Q: How does a nanobody grip a helical surface where greasy side chains, which favor burial, lie among charged ones that need water or polar partners? My target is a late competence development ComFB family protein from Savagea.

Target: MIVNVMEEVVEEVLKRYRTELKLCCDCQHCTTDVKALALNDLTPKYVTNPNHSVYVRAVLEGDPQEVTKLLSVVTRAASKVSANPRCSANSTRE

Starting nanobody: QVQLVESGGGLVQAGGSLRLSCAASRSTFILGRMGWYRQAPGKQRELVADISVLGGTNYADSVKGRFTIARDNAKNTAYLQMNSLKPEDTAVYYCNAEAGILTPRDLWGQGTQVTVSS

Backbone model:
Amino acid sequence: MIVNVMEEVVEEVLKRYRTELKLCCDCQHCTTDVKALALNDLTPKYVTNPNHSVYVRAVLEGDPQEVTKLLSVVTRAASKVSANPRCSANSTRE
Amino acid sequence: QVQLVESGGGLVQAGGSLRLSCAASRSTFILGRMGWYRQAPGKQRELVADISVLGGTNYADSVKGRFTIARDNAKNTAYLQMNSLKPEDTAVYYCNAEAGILTPRDLWGQGTQVTVSS
């Protein structure tokens, strides 16, 4: 079994920076859409042992170019989702 | 070892301006939240302003409209523009930052004195 560590990294960025990313809401639909868009624009980091995620995160944080890319990609994804949300957060329909 | 180096403090007349800078000593990581705290003699240290890696800002009520915080992530540097300074702004200003965007461990500078004469 393999795991892409970037899934948990993107989720943590979304949790920590949700307000500043200006997500229309924190519902599951918007969060999942942002995560999917961001992951498609990031280089995956596969491991076969989930306990190794700590090392992958440490390597990421120690590489300014990778951190800058991560933040840019997640910000762009959040903007795209908030412009056309699937949820009814900005809807006046009742 | 990453150290925060403050600059830009000094003596200024009331109504004047100063610009503080805070930079990481070596650009090995992009820091998380960066900001300033200040401590006047006999008082507790208080938050002045901070800025997230994404640019979100927070200001103490006593400085809103007079101070502006900004950052340059590529240089791991934050700037505090202090306008319309008052004698009550006199304090030691300490730079503070999180060690990484996902690492909440705090780093502190040595402090820089700001003195506002009447």

A: It has to accommodate both. Every structure and binding change here is predicted by computer, not measured at the bench. Numbering runs sequentially along each chain.

Initially, the binder's CDR2 loop lies against target Tyr17, Glu20, Leu21 and Leu71, CDR1 touches target Gly62 and Val67, and CDR3 hydrogen-bonds to target Tyr17 and Glu61. Each variant makes substitutions in the parent, the best binder so far, and is compared with it.

Q: True or false: Ser27→Leu weakens binding.

A: True, it is predicted to be far weaker. Ser27 in CDR1 has no steady target contact, yet the variant cannot be placed reliably. The contacts don't explain this loss.

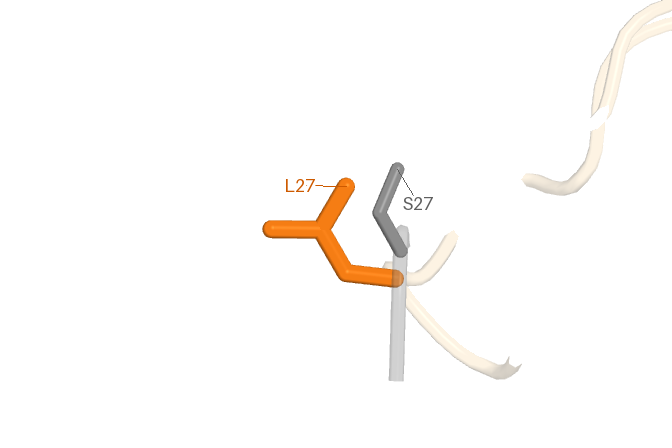
Ser27→Leu on the parent's pose, old side chain gray and new orange, with no target residue (otherwise blue) near enough to draw. These views use one predicted model apiece and draw its polar contacts as dashes; the text counts only contacts that most of the models share.

Q: Would binding be better or worse after Thr103→Gly + Pro104→Thr?

A: Much worse, in the prediction, with no dependable pose. In CDR3, Thr103 hydrogen-bonds to target Glu61, while Pro104 has no steady partner. Adding glycine and removing proline may loosen the loop.

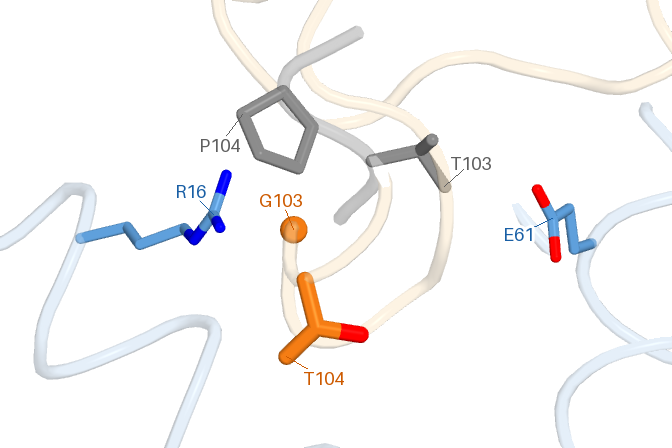
Thr103→Gly + Pro104→Thr beside target Arg16 and Glu61.

Q: Is Leu54→Asp + Thr103→Val worth pursuing?

A: No, modelled binding is far worse, and the pose uncertain. Aspartate puts a negative charge where Leu54 meets target Tyr17, Glu20, Leu21 and Leu71, a greasy patch with an acidic edge. Valine removes Thr103's hydroxyl near target Glu61. Either could hurt.

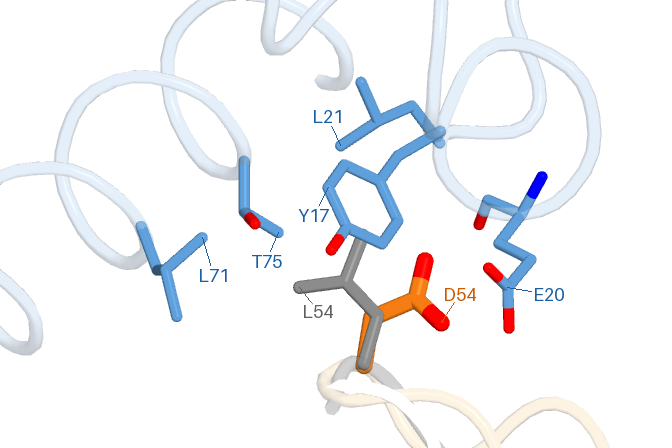
Leu54→Asp on the parent's pose, among target Tyr17, Glu20, Leu21 and Leu71.

Q: Before I order Ile30→Phe + Ile101→Tyr, does it hurt binding?

A: Yes, predicted binding suffers badly, and no clear pose emerges. Both isoleucines, in CDR1 and CDR3, rest against target Val67, so two rings together may crowd that spot.

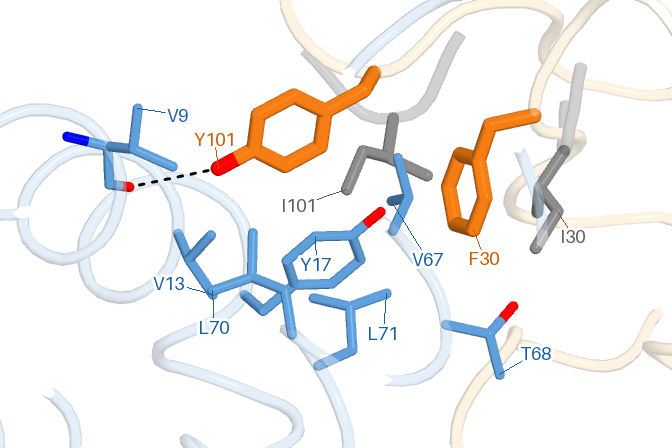
Ile30→Phe + Ile101→Tyr near target Tyr17, Val67 and Leu71.

Q: True or false: Ile30→Tyr + Leu54→Asn makes a weaker binder.

A: True, far weaker by computation, with no trustworthy placement. Tyrosine adds bulk at target Val67, and asparagine brings a polar amide toward target Leu21 and Leu71. Their effects can't be separated.

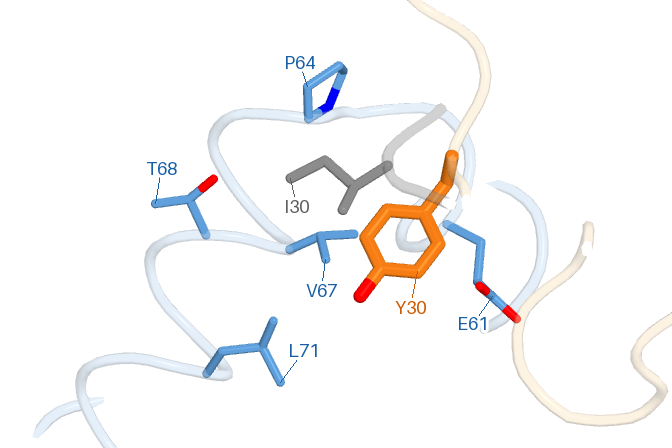
Ile30→Tyr on the parent's pose, near target Pro64, Val67 and Thr68.

Q: Better or worse after Phe29→Trp + Ile30→Ala?

A: Neither, binding is expected to be similar, so the parent stays. Trp29 extends the contact with target Gly62 to Ala58 and Glu61. Ala30 still touches target Val67 and forms a backbone hydrogen bond with Glu61. CDR3 gains contacts with target Arg16 and Arg57, but its Thr103 loses a hydrogen bond, perhaps offsetting the gains.

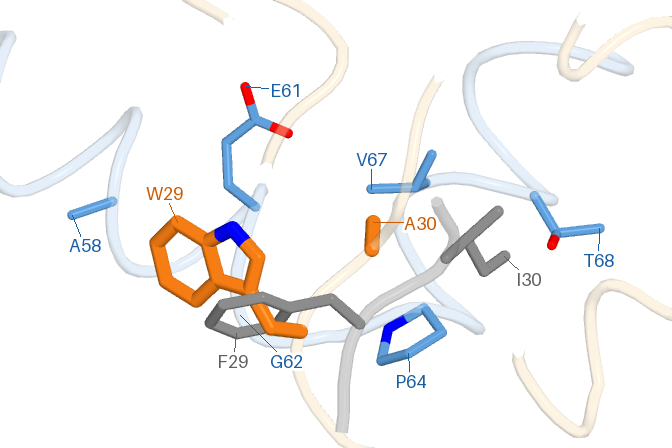
Phe29→Trp + Ile30→Ala beside target Ala58, Glu61, Gly62 and Val67.

Q: Is Leu54→Trp + Leu102→Glu worth following up?

A: No, it is predicted to bind far worse, without a settled pose. Tryptophan may be too large for the patch around target Leu21. Leu102 in CDR3 lies against target Glu12 and Glu61, which would probably repel another glutamate.

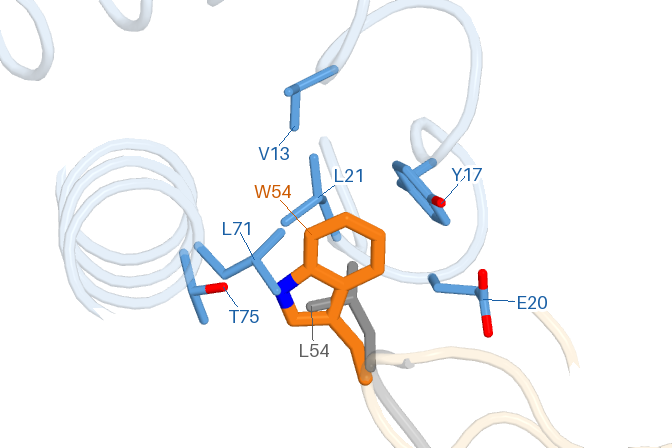
Leu54→Trp on the parent's pose, among target Tyr17, Glu20, Leu21 and Leu71.

Q: Before Phe29→Leu + Ile101→Tyr goes on my order sheet, does it hurt?

A: No, it is essentially neutral in the prediction, and isn't carried forward. Binder residue 29 shifts from target Gly62 to Glu61. Tyr101 keeps target Val67 and Leu71 and adds Val13 and Leu70, but binder residues 101 and 102 lose their backbone bonds to target Glu61. Tyrosine can evidently fit, so its earlier failure may reflect Phe30 or the pairing.

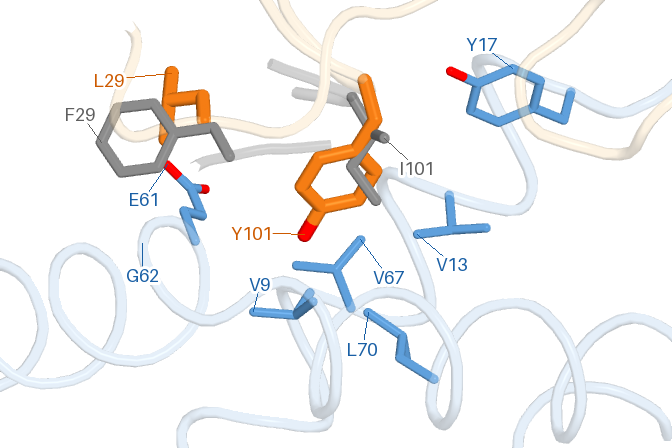
Phe29→Leu + Ile101→Tyr near target Val13, Glu61, Val67 and Leu70.

Q: True or false: Leu54→Pro + Leu102→Ile weakens binding.

A: True, computed binding falls steeply, leaving no reliable pose. Proline may distort CDR2 where leucine covers target Tyr17 and Leu21. Isoleucine is chemically a milder change, beside target Glu12 and Glu61, but this pair alone can't assign blame.

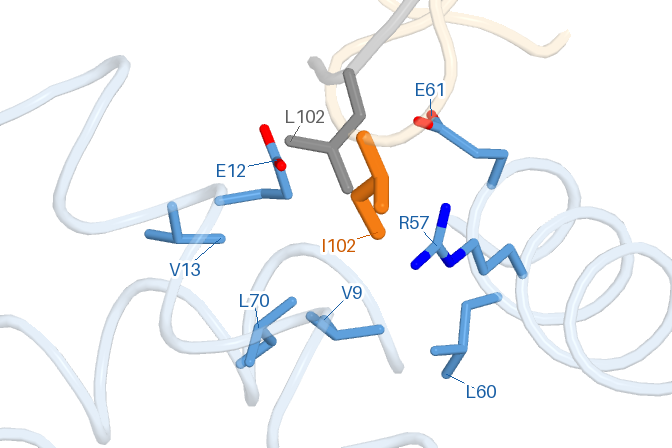
Leu102→Ile among target Val9, Glu12, Leu60 and Glu61.

Q: Would Phe29→Ile + Thr103→Asn bind better or worse?

A: Better, by prediction, and it becomes the parent. Ile29 only grazes target Glu61 and Gly62, and Asn103 lacks threonine's hydrogen bond to target Glu61. However, binder Thr28 now meets target Pro64, and binder Leu102 reaches target Val13. The loops may settle more comfortably, though neither substitution can take sole credit.

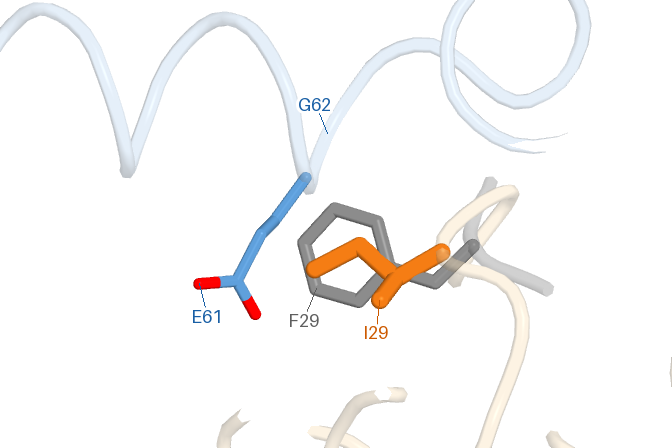
Phe29→Ile beside target Glu61 and Gly62.

Q: Is Val53→Lys + Pro104→Asp worth pursuing?

A: No, expected binding is much worse, and the placement doubtful. Val53 in CDR2 sits against target Tyr17 and Leu71, where burying a charge is probably costly. Pro104 only brushes target Arg16, but may help shape CDR3.

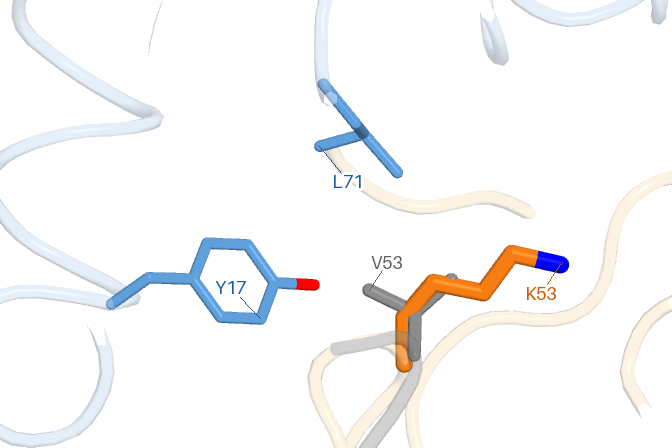
Val53→Lys beside target Tyr17 and Leu71.

Q: Before I order Leu54→Ile, does binding suffer?

A: Yes, it is predicted to weaken. Ile54 keeps target Tyr17, Glu20 and Leu21 and adds Leu71, which this parent's Leu54 no longer touches, while binder Leu102 loses target Val13. That trade doesn't clearly explain the decline.

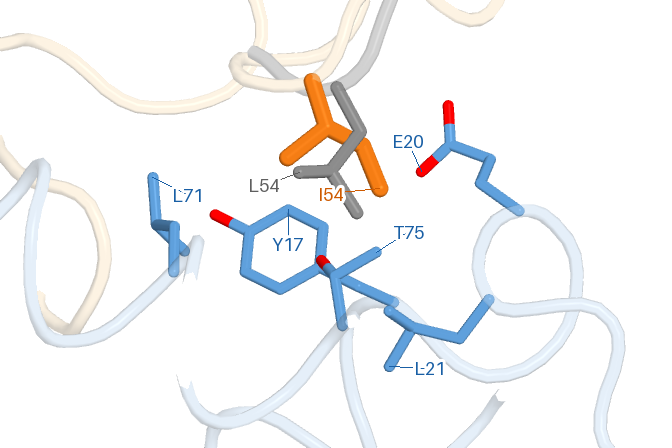
Leu54→Ile among target Tyr17, Glu20, Leu21 and Leu71.

Q: True or false: Leu102→Ile alone makes a weaker binder.

A: False, it is modelled as stronger and becomes the parent. Ile102 trades target Glu12 and Val13 for Val9, Arg57, Leu60 and Leu70, keeping Glu61. Its backbone and binder Asn103 both hydrogen-bond to target Arg57 and Glu61, although binder Ile101 loses its bond to target Tyr17. Branching nearer the backbone seems to seat the loop better. The earlier failure with Leu54→Pro now points toward proline, though the parent differs.

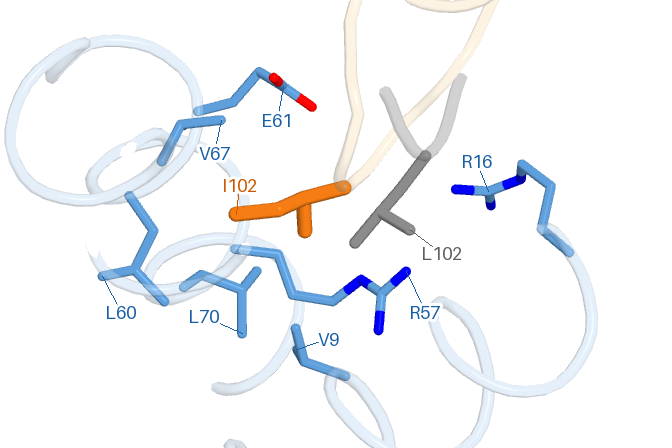
Leu102→Ile among target Val9, Arg57, Leu60, Glu61 and Leu70.

Q: Better or worse after Ser52→Val + Leu54→Ile?

A: Better, as computed, and both pass into the parent. Val52 in CDR2 replaces serine's hydrogen bond to target Glu20 with packing against Tyr17 and Glu20, while Ile54 adds target Leu71. Binder Gly56 and Val53 release target Glu20 and Tyr17, respectively, which gain a salt bridge from binder Arg33 and a hydrogen bond from binder Glu98. Since Leu54→Ile alone fares worse, its value appears to depend on Val52, Ile102 or both.

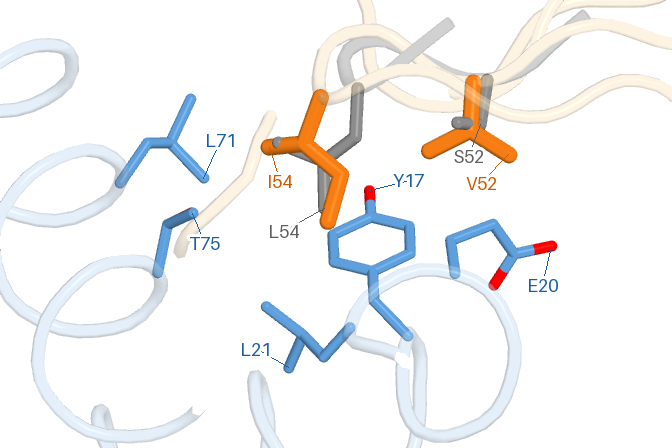
Ser52→Val + Leu54→Ile beside target Tyr17, Glu20, Leu21 and Leu71.

Q: Does Ile101→Leu + Ile102→Phe deserve pursuing?

A: No, predicted binding is far poorer, with no convincing pose. Ile101 covers target Val67 and Leu71, and Ile102 nestles among target Val9, Leu60 and Leu70. Both replacements are hydrophobic, suggesting a problem of shape or size.

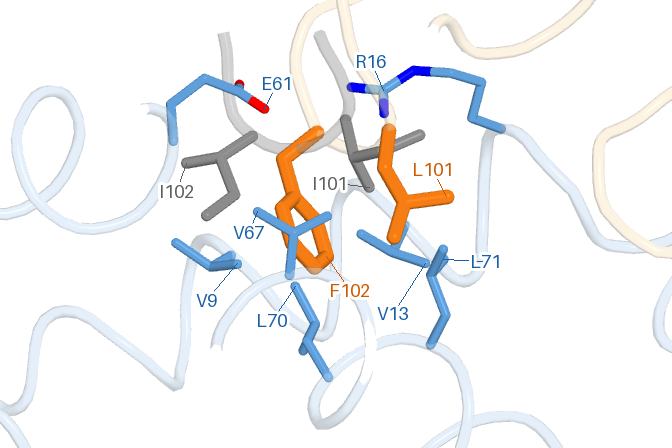
Ile101→Leu + Ile102→Phe on the parent's pose, near target Val9, Val67, Leu70 and Leu71.

Q: Before I order Ile30→Met + Ile102→Trp, does it hurt?

A: Yes, severely in the prediction, and the pose becomes unreliable. Flexible methionine may sit less snugly against target Pro64 and Val67, and tryptophan may overfill the space by target Leu60 and Leu70.

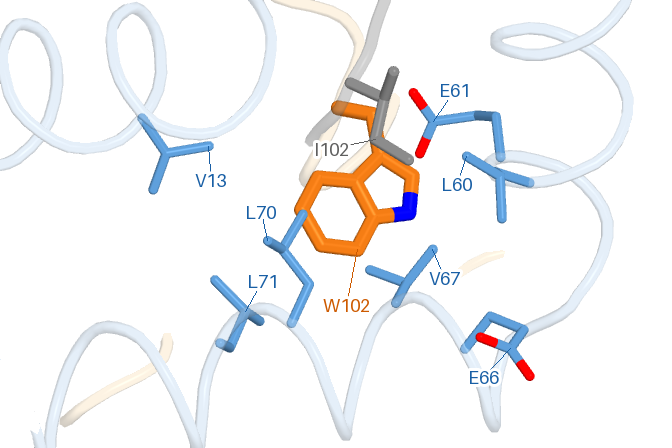
Ile102→Trp on the parent's pose, near target Leu60, Glu61 and Leu70.

Q: True or false: Ile29→Phe + Val52→Gly weakens binding.

A: True, modelled binding drops sharply. Phe29 still touches target Glu61, but Gly52 loses target Tyr17 and scarcely reaches Glu20. Despite new contacts elsewhere, binder Ile54 also loses target Tyr17 and Leu71. Valine may brace CDR2, though this pair doesn't isolate it.

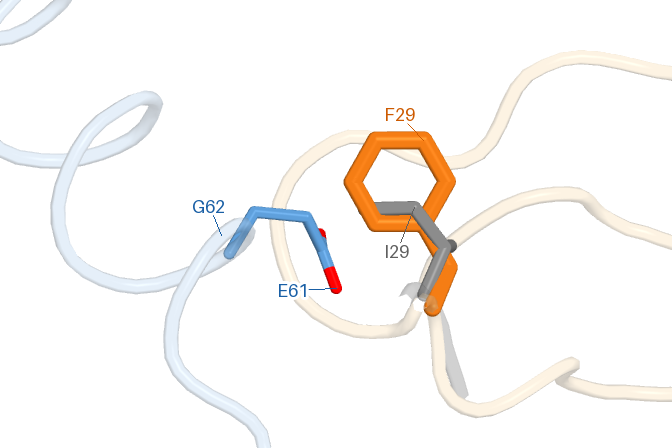
Ile29→Phe beside target Glu61 and Gly62.

Q: Which design comes out best?

A: The one carrying Phe29→Ile + Ser52→Val + Leu54→Ile + Leu102→Ile + Thr103→Asn. It is predicted to bind far better than the start, with a confidently modelled interface.

Final nanobody: QVQLVESGGGLVQAGGSLRLSCAASRSTIILGRMGWYRQAPGKQRELVADIVVIGGTNYADSVKGRFTIARDNAKNTAYLQMNSLKPEDTAVYYCNAEAGIINPRDLWGQGTQVTVSS

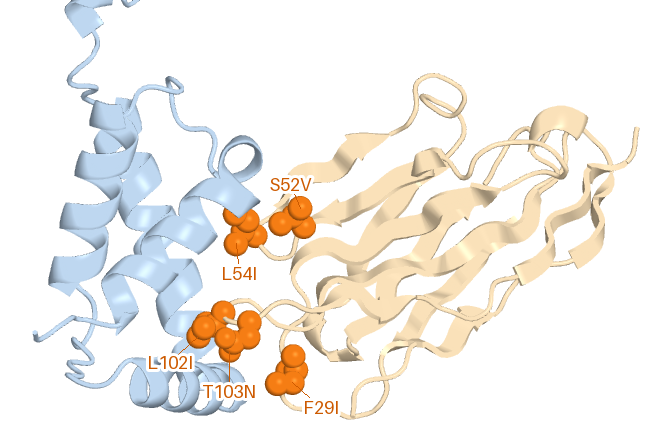
The final complex, target pale blue and binder pale orange, with side chains that differ from the start as orange spheres.

Q: So what does this target want from a binder?

A: The predictions favor branched aliphatic side chains bordered by polar partners. In CDR3, that means Ile101 against target Val67 and Leu71, and Ile102 among target Val9, Leu60 and Leu70, with the loop's backbone and Asn103 hydrogen-bonding to target Arg57 and Glu61.

In CDR2, Val52, Val53 and Ile54 together cover the patch around target Tyr17 and Leu71, while binder Arg33 and Glu98 pair with target Glu20 and Tyr17. In CDR1, Ile30 covers target Pro64 and Val67, and position 29 accepts several hydrophobic residues.

The predictions disfavor leucine at binder position 27. On the weaker evidence of paired substitutions, they also disfavor charges at 53, 54 or 102, aromatic rings at 30, 54 or 102, asparagine or proline at 54, glycine at 52 or 103, and replacing Pro104.